# Side-chain changes in a minibinder against an Rsd/AlgQ anti-sigma factor

The target is an Rsd/AlgQ family anti-sigma factor from Gammaproteobacteria. The site is a helical surface mixing aromatic, aliphatic and charged side chains, and a 65-residue minibinder lies against it with its second and third helices. All structures and outcomes here are computed predictions, with no assay behind them.

Target sequence: MLIVTTPAPEAIVERRSQSHRAIEKLVGHRAHMLSLYGELAAHRPYSGAENSEYILSLVQRFCQALIDYTADAHFRLYRFVDNNKERRESVSNIANQVYPAIEESTQLILDFNDKYDAGGDKENDLVSLEHDLSLLGEKLADRIEQEDLLVDVLRASRI

Starting binder: DDEEDDEAFREALERAFEAVEESGLDDSLGRSILFFSLMHNFFEDNDLSSEYIREALIEFYRRFR

Structure prediction before any mutation:
């Protein structure tokens, strides 16, 4: 009987390629989302008839980028986490460490999108937008710091 | 076409929810990994619009909030 103990080199290279491509796409979606956040922040104060239509369209584009980035993290990054303690204890430990921040920020992201992406009274929404964006920005910064701990481990590991 | 895609998505979504519930996993990270791995496989096998990817994220957090 032939014994297979470790993956072939090509399988290891393929997993590393998939992980790197996933990280690259995540970073791209994050950069796009952050660019829209910055543009939106630059248009304060948000109350006012002159550019409210542009601000509302910008908010909707930001909401779309925000959820795309968030989905990317879940579909492309976290599914590479392996709970097999024999092989990937450092990745599993980091993932468990950072995931509460990911979960909390994702819930805040979805709440933000429910408020600003759906129809309703858009003029009243702009009254609260400055405050809500400030809180979201703080939470996004915390999320990204934690997320990068996981990204760094995945880049360094032999997954 | 849109009706076929929506039906396929909803069947996959319910199957993934059932798999997570049947798994006995009681931690948020474990549930997330299982759910998104199953939905990833579904999206690899079906060429659906990116709107369904967003909807899968939303439905997961609504269900397991």
């Amino acid at each position: 009987m032939l014994i297979v103990t470790t993956p072939a080199p090509e399988a290891i290279v393929e997993r590393r390629s998939q992980s790197h491509r996933a990280i690259e796409k995540l970073v791209g979606h994050r950069a796009h989302m952050l660019s829209l956040y910055g543009e939106l922040a630059a248009h304060r104060p948000y109350s006012g008839a002159e550019n409210s239509e542009y601000i509302l369209s910008l908010v909707q584009r930001f909401c779309q980028a925000l959820i795309d980035y968030t989905a990317d993290a879940h579909f492309r990054l976290y599914r590479f986490v392996d709970n097999n303690k024999e092989r990937r204890e450092s990745v599993s430990n980091i993932a468990n460490q950072v995931y509460p921040a990911i979960e909390e920020s994702t819930q805040l992201i979805l709440d933000f999108n429910d408020k600003y992406d759906a129809g309703g009274d858009k003029e009243n929404d702009l009254v609260s937008l400055e405050h809500d964006l400030s809180l979201l920005g703080e939470k996004l910064a915390d999320r990204i710091e934690q997320e990068d701990l996981l990204v760094d481990v995945l880049r360094a590991s032999r997954i | 076409d849109d009706e076929e895609d929506d039906e396929a998505f909803r069947e996959a979504l319910e199957r993934a929810f059932e798999a997570v519930e049947e798994s006995g996993l009681d931690d948020s990270l474990g549930r997330s990994i299982l759910f998104f791995s199953l939905m990833h496989n579904f999206f690899e096998d079906n060429d659906l619009s990116s709107e369904y990817i967003r909807e899968a994220l939303i439905e997961f957090y609504r269900r397991f909030r």

At the start, the binder's helix 2 runs past the target's Phe75, Arg79 and Tyr99, while helix 3 reaches Ile67, Asp68 and His74. Each design changes the best binder so far, called the reference, and is compared with it.

## Design 1: H40D + I53E + R54K

The modelled interface improves, and this design becomes the reference. In helix 2, His40 only rests against the target's Arg79, whereas Asp40 forms salt bridges with Arg76 and Arg79 and touches Phe75. In helix 3, Glu53 keeps isoleucine's contact with Phe75 and also pairs with Arg76. Lys54 retains the salt bridge to the target's Asp68 but gives up arginine's hydrogen bond to Gln64.

Placing acids beside the target's arginines plausibly helps, although the three changes arrive together and none can be credited alone.

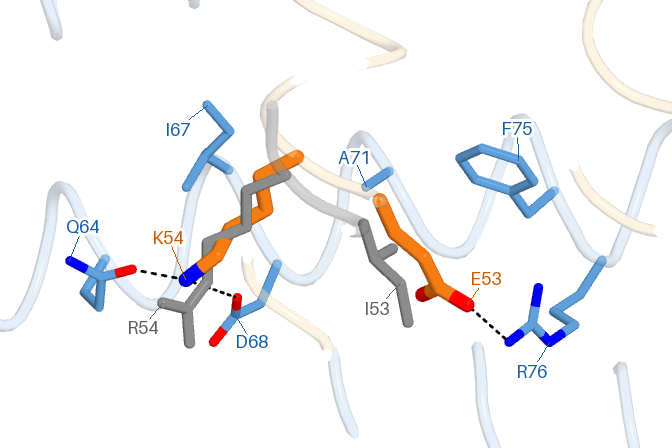
R54K and I53E near the target's Gln64, Asp68, Phe75 and Arg76, with old side chains gray, new ones orange and target residues blue. Only one of the repeated predictions is pictured each time, with dashes for its possible hydrogen bonds; some don't hold up in repeat predictions, and the text doesn't count them.

## Design 2: Y61T

Predicted binding is weaker. Tyr61, in helix 3, hydrogen-bonds to the target's His74 and Tyr99 and lies against Glu103, Thr106, Gln107 and Leu110. Threonine reaches only Gln107 and Leu110, with a backbone hydrogen bond to the former. It is probably too short to bridge the target's helices as the ring does.

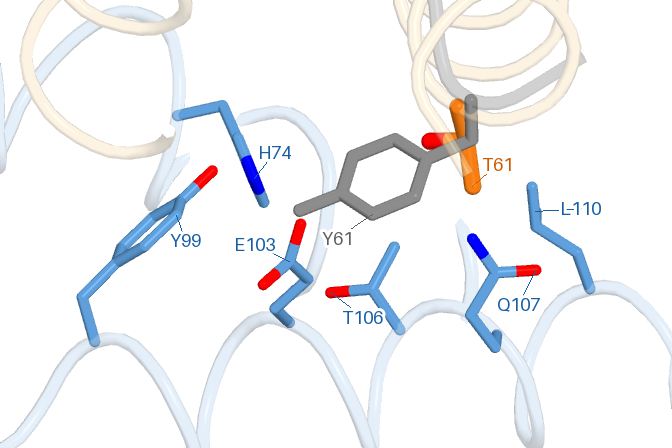
Y61T among the target's His74, Tyr99, Glu103, Thr106, Gln107 and Leu110.

## Design 3: D26T

Predicted binding is essentially unchanged, so Asp26 stays. This position is in the loop before helix 2, where neither side chain makes lasting contact with the target. Its charge seems to matter little.

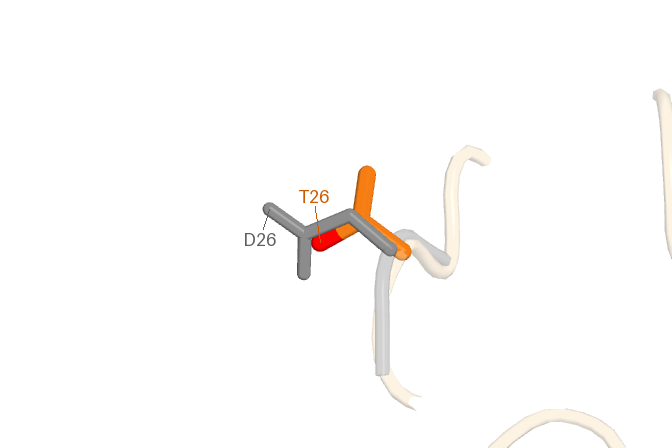
D26T, with no target residue close enough to be drawn.

## Design 4: F36W

The modelled interface deteriorates sharply. Phe36, in the middle of helix 2, sits against the target's His74 and Phe75. Tryptophan touches the same pair, but the binder's Asp40 loses contact with Phe75 and its Tyr61 loses the hydrogen bond to Tyr99. The larger ring may disturb the fit of the surrounding side chains.

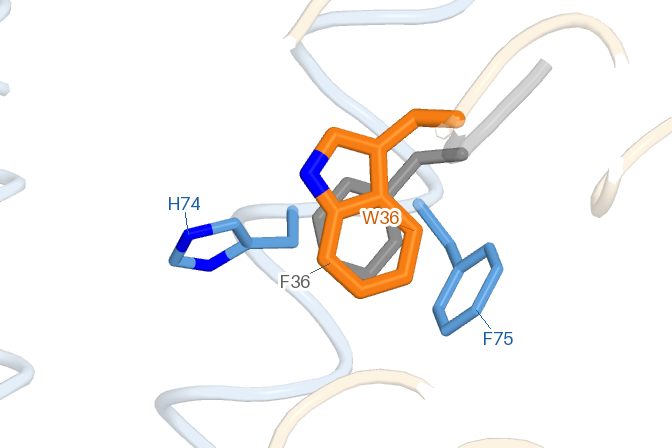
F36W beside the target's His74 and Phe75.

## Design 5: F36T

Predicted binding is much weaker. Threonine still touches the target's His74 and Phe75, even adding a hydrogen bond to His74, while the binder's Asp40 comes off Phe75 and Asn41 loses its hydrogen bond to Arg79. A small polar group apparently cannot replace the broad face of a phenyl ring. With both larger and smaller residues faring badly, shape looks important here.

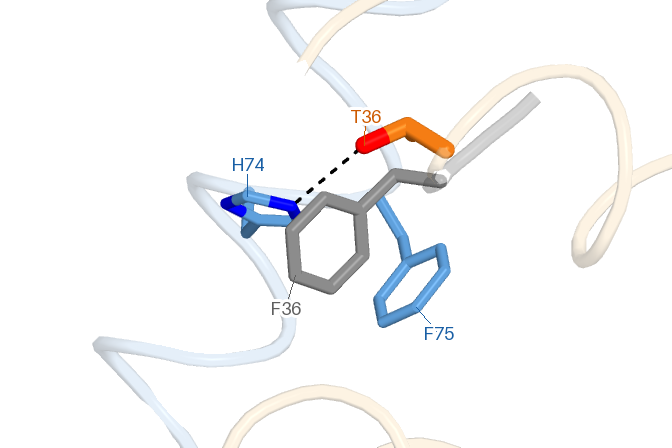
F36T next to the target's His74 and Phe75.

## Design 6: L34K

The modelled interface improves, and Lys34 is carried into the new reference. Neither leucine nor lysine at this helix 2 position touches the target consistently. Nearby, the binder's Ser32 gains contact with the target's Tyr78 and Ser37 hydrogen-bonds to Asp82, while Tyr61 loses its bond to Tyr99. Any benefit looks indirect, perhaps a subtle reseating of the helix.

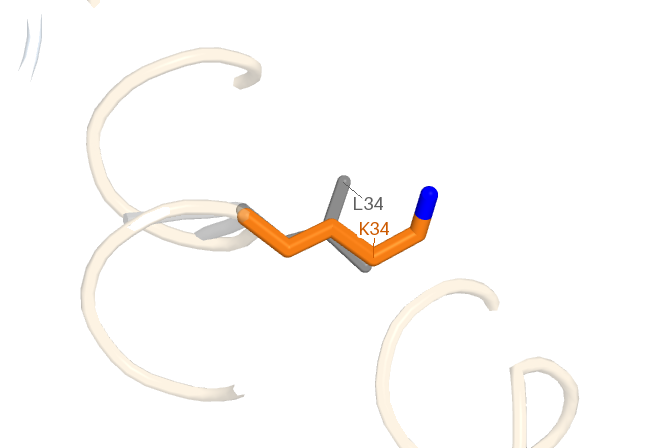
L34K, with no target residue near enough to be shown.

## Design 7: M39F

Predicted binding is far weaker. Methionine and phenylalanine at this helix 2 position both lean on the target's Phe75, but with the ring present, the binder's Ser32 leaves Tyr78 and Asn41 stops bonding to Arg79. Flexible methionine may fit around Phe75 in a way a rigid ring cannot, though the contacts hardly explain so large a drop.

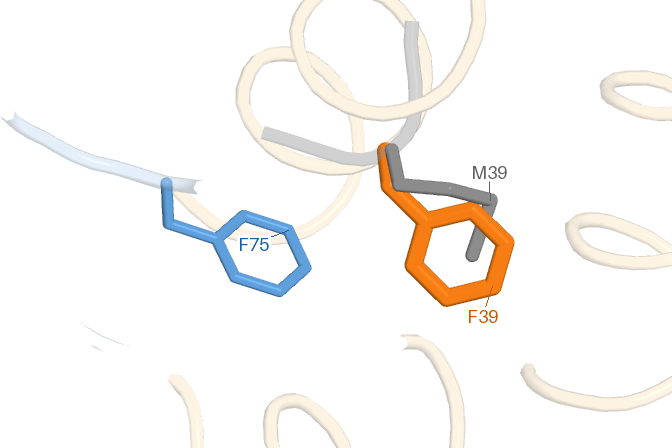
M39F against the target's Phe75.

## Design 8: L29V + S32Y + F36V

The modelled interface deteriorates severely, and the binder can no longer be placed reliably. In the reference, these helix 2 residues cover a continuous strip of the target: Leu29 on Ala95, Asn96 and Tyr99, Ser32 on Tyr78 and Tyr99, and Phe36 on His74, Phe75 and Tyr78.

The valines remove hydrophobic surface and favor helices less, while tyrosine adds bulk in a small residue's place. Losing Phe36 is a suspect, given the earlier designs, but the effects cannot be separated.

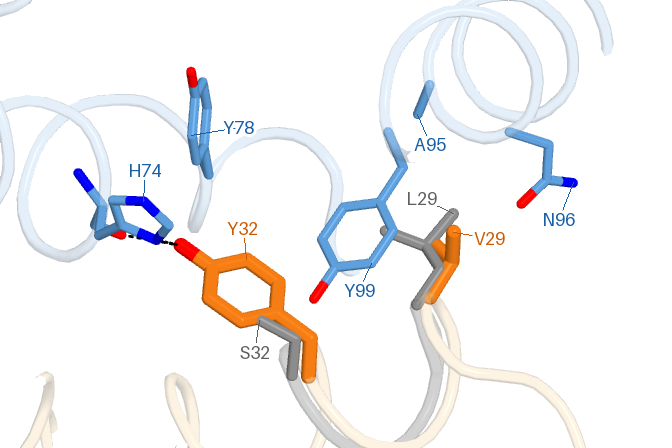
S32Y and L29V with the target's His74, Tyr78, Ala95, Asn96 and Tyr99.

## Design 9: E53D

Predicted binding is weaker. Aspartate keeps the charge and the contact with the target's Phe75, but the shorter side chain no longer pairs with Arg76. That lost bridge need not be the cause: aspartate also suits a helix less well, and here it holds an unpaired charge beside an aromatic ring.

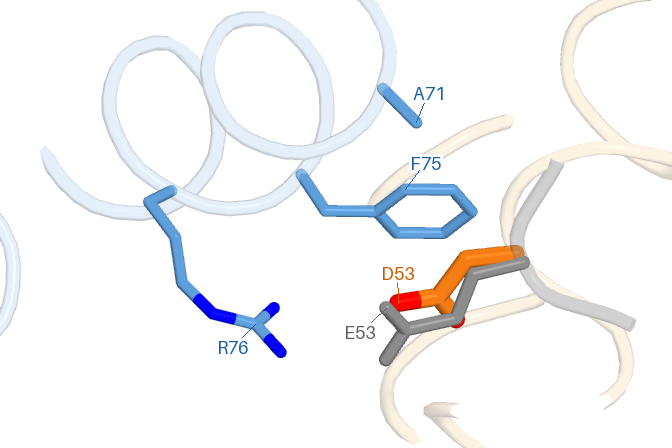
E53D near the target's Ala71, Phe75 and Arg76.

## Design 10: I33F + M39W + E53Y

The modelled interface deteriorates badly, leaving no trustworthy binding arrangement. In the reference, Ile33 fits against the target's Tyr78, Val81 and Asp82, while Met39 and Glu53 both touch Phe75. Three large aromatics could crowd this surface, particularly around Phe75, but no single change can be blamed.

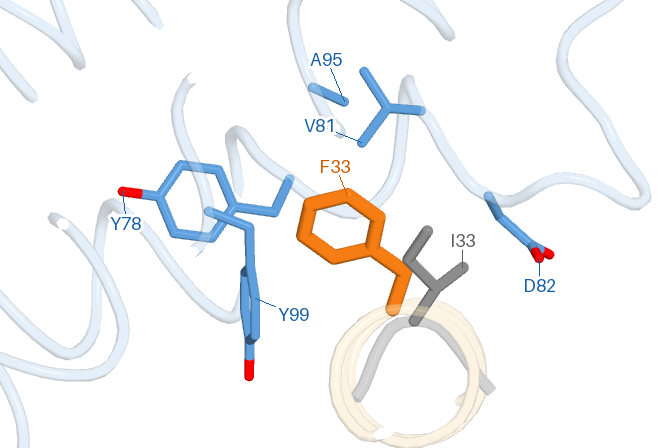
I33F with the target's Tyr78, Val81, Asp82, Ala95 and Tyr99.

## Design 11: N41L + F43Y + K54E

Predicted binding stays about level, and the reference is kept. In helix 2, Leu41 trades a hydrogen bond with the target's Arg79 for packing against it, and Tyr43 touches Phe75 as phenylalanine does. Glu54 replaces the salt bridge to the target's Asp68 with a close approach of like charges, but hydrogen-bonds to Gln64.

The Lys54 salt bridge therefore seems dispensable in this combination, although gains and losses may be cancelling.

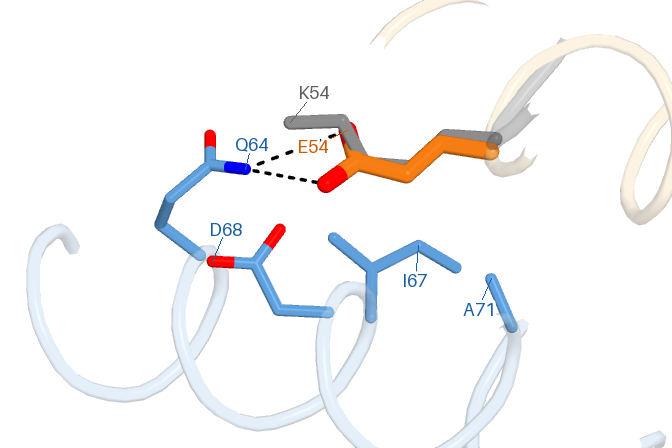
K54E near the target's Gln64, Ile67, Asp68 and Ala71.

## Design 12: E53A

Predicted binding is stronger, making this the new reference. Alanine gives up the salt bridge to the target's Arg76 but still touches Phe75. Elsewhere, the binder's Leu29 gains contact with Tyr78, while Ser32 leaves Tyr99 and Tyr61 leaves Gln107.

Aspartate also lacks the bridge and goes the opposite way, so that pairing cannot account for both results. A small, nonpolar, helix-favoring residue probably suits the space beside Phe75, and the binder's Asp40 still supplies a partner for Arg76.

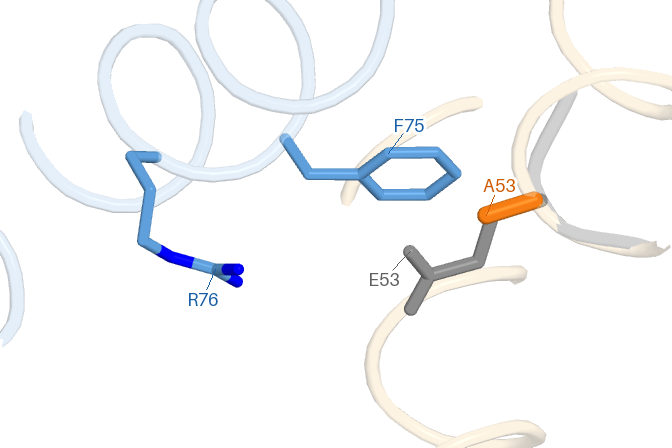
E53A beside the target's Phe75 and Arg76.

## Design 13: L57Y

The modelled interface deteriorates. Leu57, in helix 3, nestles among the target's Ile67, Thr70, Ala71 and His74. Tyrosine keeps these neighbors, extends to Thr106 and Leu110, and hydrogen-bonds to Thr70. However, the binder's Ile58 comes off Ile67 and Arg65 comes off Gln107. The ring may prop the helix away, so extra contacts at one position need not mean a better fit.

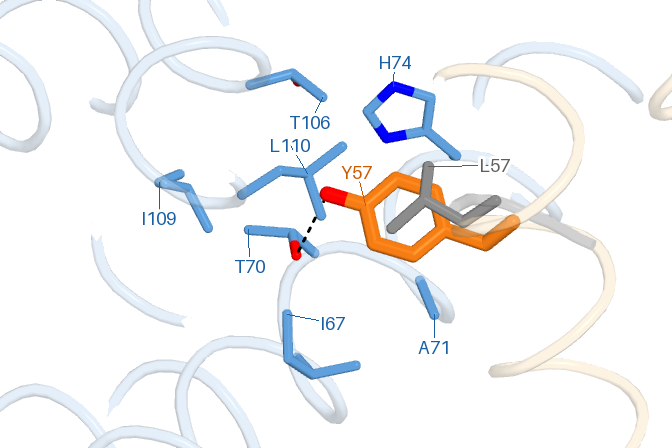
L57Y among the target's Ile67, Thr70, Ala71, His74, Thr106 and Leu110.

## Design 14: F36E + F43W + R65K

Predicted binding is much weaker, and the binder shifts on the target. Glu36 touches the target's Phe75 and Arg79, abandoning phenylalanine's contacts with His74 and Tyr78. Trp43 remains on Phe75, while the terminal Lys65 only grazes Glu103 and Gln107, where arginine rests on Gln107. Putting a charge into the aromatic cluster is a likely cost, though the other changes may contribute.

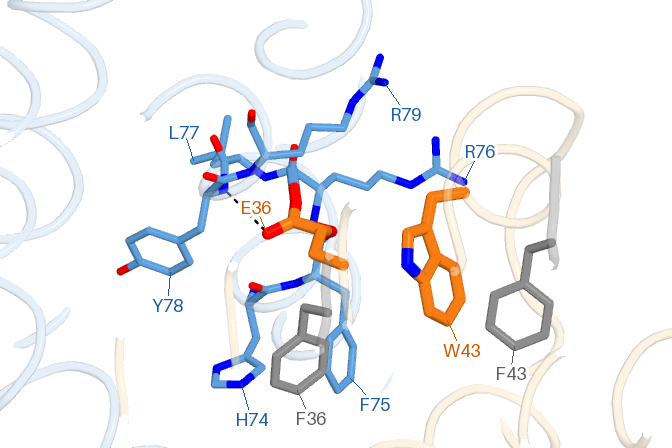
F36E and F43W with the target's His74, Phe75, Arg76, Tyr78 and Arg79.

## Design 15: F36L

The modelled interface deteriorates sharply. Leucine is hydrophobic and touches the same target residues, His74, Phe75 and Tyr78. Yet the binder's Met39 loses Phe75, Ser37 loses its hydrogen bond to Asp82, and Ser32 moves from Tyr78 to Tyr99. Together with the tryptophan and threonine results, this suggests that helix 2 seats best on a flat ring of phenylalanine's size.

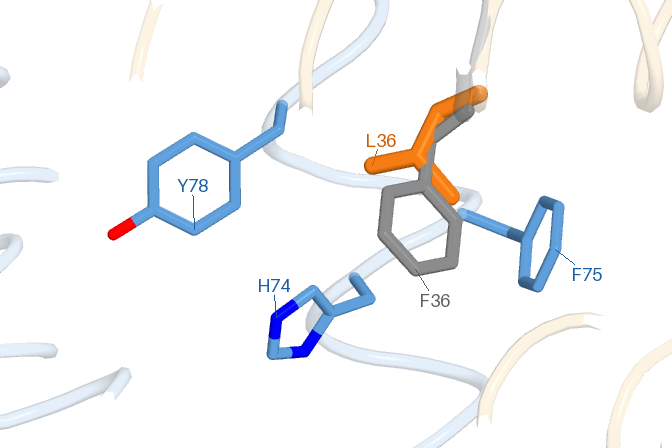
F36L against the target's His74, Phe75 and Tyr78.

## Design 16: Y61A

Predicted binding is far weaker. Alanine loses the hydrogen bond to the target's His74 and the packing on His74, Glu103 and Thr106, and only brushes Gln107 and Leu110. The binder's Ile58 also leaves Ile67. As with threonine, a short side chain seems to leave this hollow unfilled.

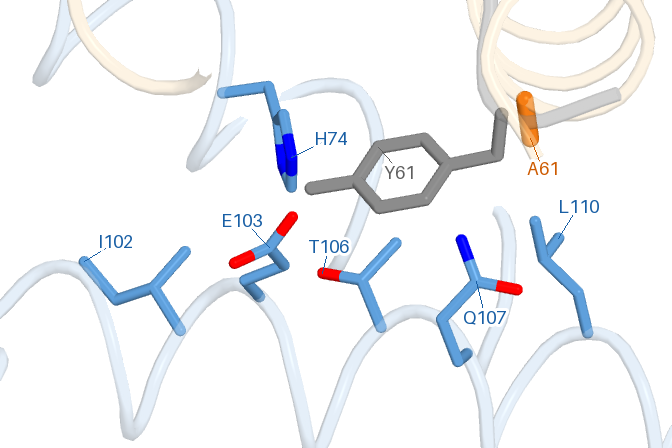
Y61A with the target's His74, Glu103, Thr106, Gln107 and Leu110.

## Design 17: D40T

The modelled interface deteriorates markedly. Threonine still touches the target's Arg79, but the salt bridges to Arg76 and Arg79 disappear, along with the Phe75 contact. This change isolates position 40 and supports the inference that a carboxylate between the arginines is valuable, although threonine's poorer fit in a helix may add to the loss.

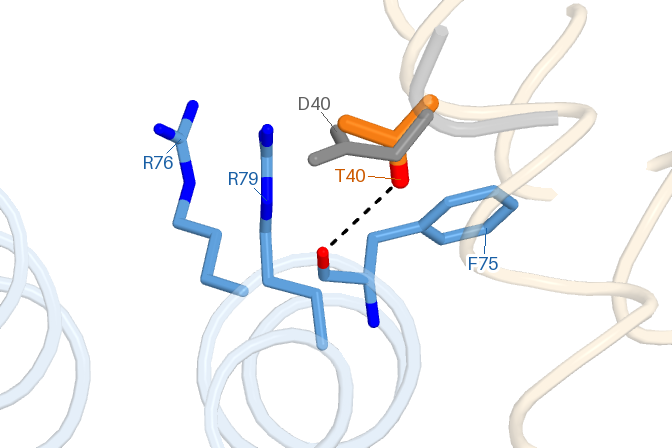
D40T near the target's Phe75, Arg76 and Arg79.

## Design 18: I33K + S37F + F43V

Predicted binding is much weaker, and the binder settles in a different position. In the reference, Ile33 touches the target's Val81 and Asp82, Ser37 hydrogen-bonds to Asp82, and Phe43 lies on Phe75. None of the replacements keeps a stable contact. The binder's Leu29 also leaves Tyr78, Ala95 and Asn96, and a new salt bridge from its Arg31 to Glu103 does not compensate. Helix 2 seems to lose its footing, though the responsible change is unclear.

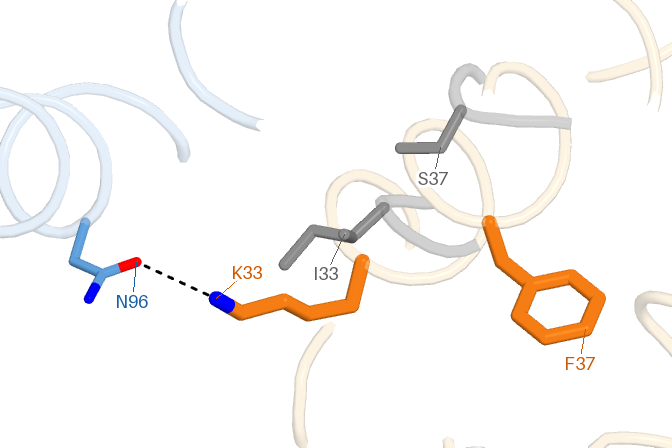
I33K and S37F near the target's Asn96, with the old binder laid onto the new pose.

## What this target wants from a binder

The best binder is design 12, which differs from the start by L34K + H40D + I53A + R54K. Its predicted binding is much stronger than the starting binder's, and its interface is modelled with confidence.

Final binder: DDEEDDEAFREALERAFEAVEESGLDDSLGRSIKFFSLMDNFFEDNDLSSEYAKEALIEFYRRFR

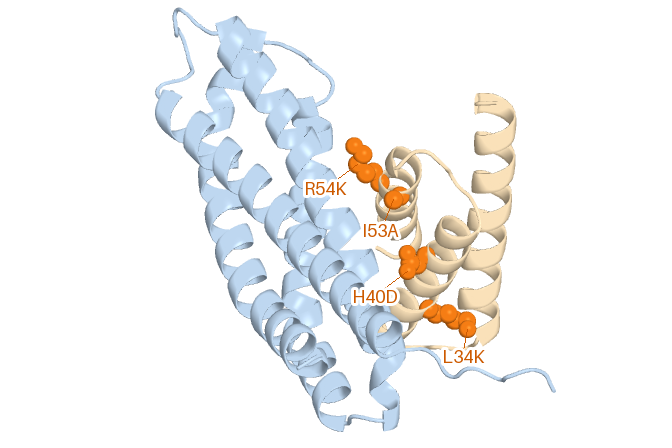
The whole final complex, with the target pale blue, the binder pale orange and side chains that differ from the start as orange spheres.

The predictions favor three main anchors on the binder. Position 36 wants phenylalanine against the target's His74, Phe75 and Tyr78, since larger, smaller and aliphatic replacements all fare badly. Position 61 wants tyrosine's reach, hydrogen-bonding to His74 and packing through to Leu110. Position 40 wants aspartate's negative charge between Arg76 and Arg79.

Around these, the predictions favor modest side chains: flexible Met39 and small Ala53 beside the target's Phe75, and Leu57 against Ile67 and Ala71. Lys34 is favored despite making no steady contact. The binder's Leu29, Ser32, Ile33, Ser37 and Phe43 complete the surface, but are only changed in combinations, so their individual needs remain uncertain. Position 26 appears tolerant, and positions 41 and 54 may be too.

The changes to avoid are those that shrink an aromatic anchor, remove the charge at 40, or put bulkier rings at 36, 39 or 57. An extra hydrogen bond or salt bridge does not by itself make predicted binding stronger, and close fit around the target's His74 and Phe75 appears to count for more.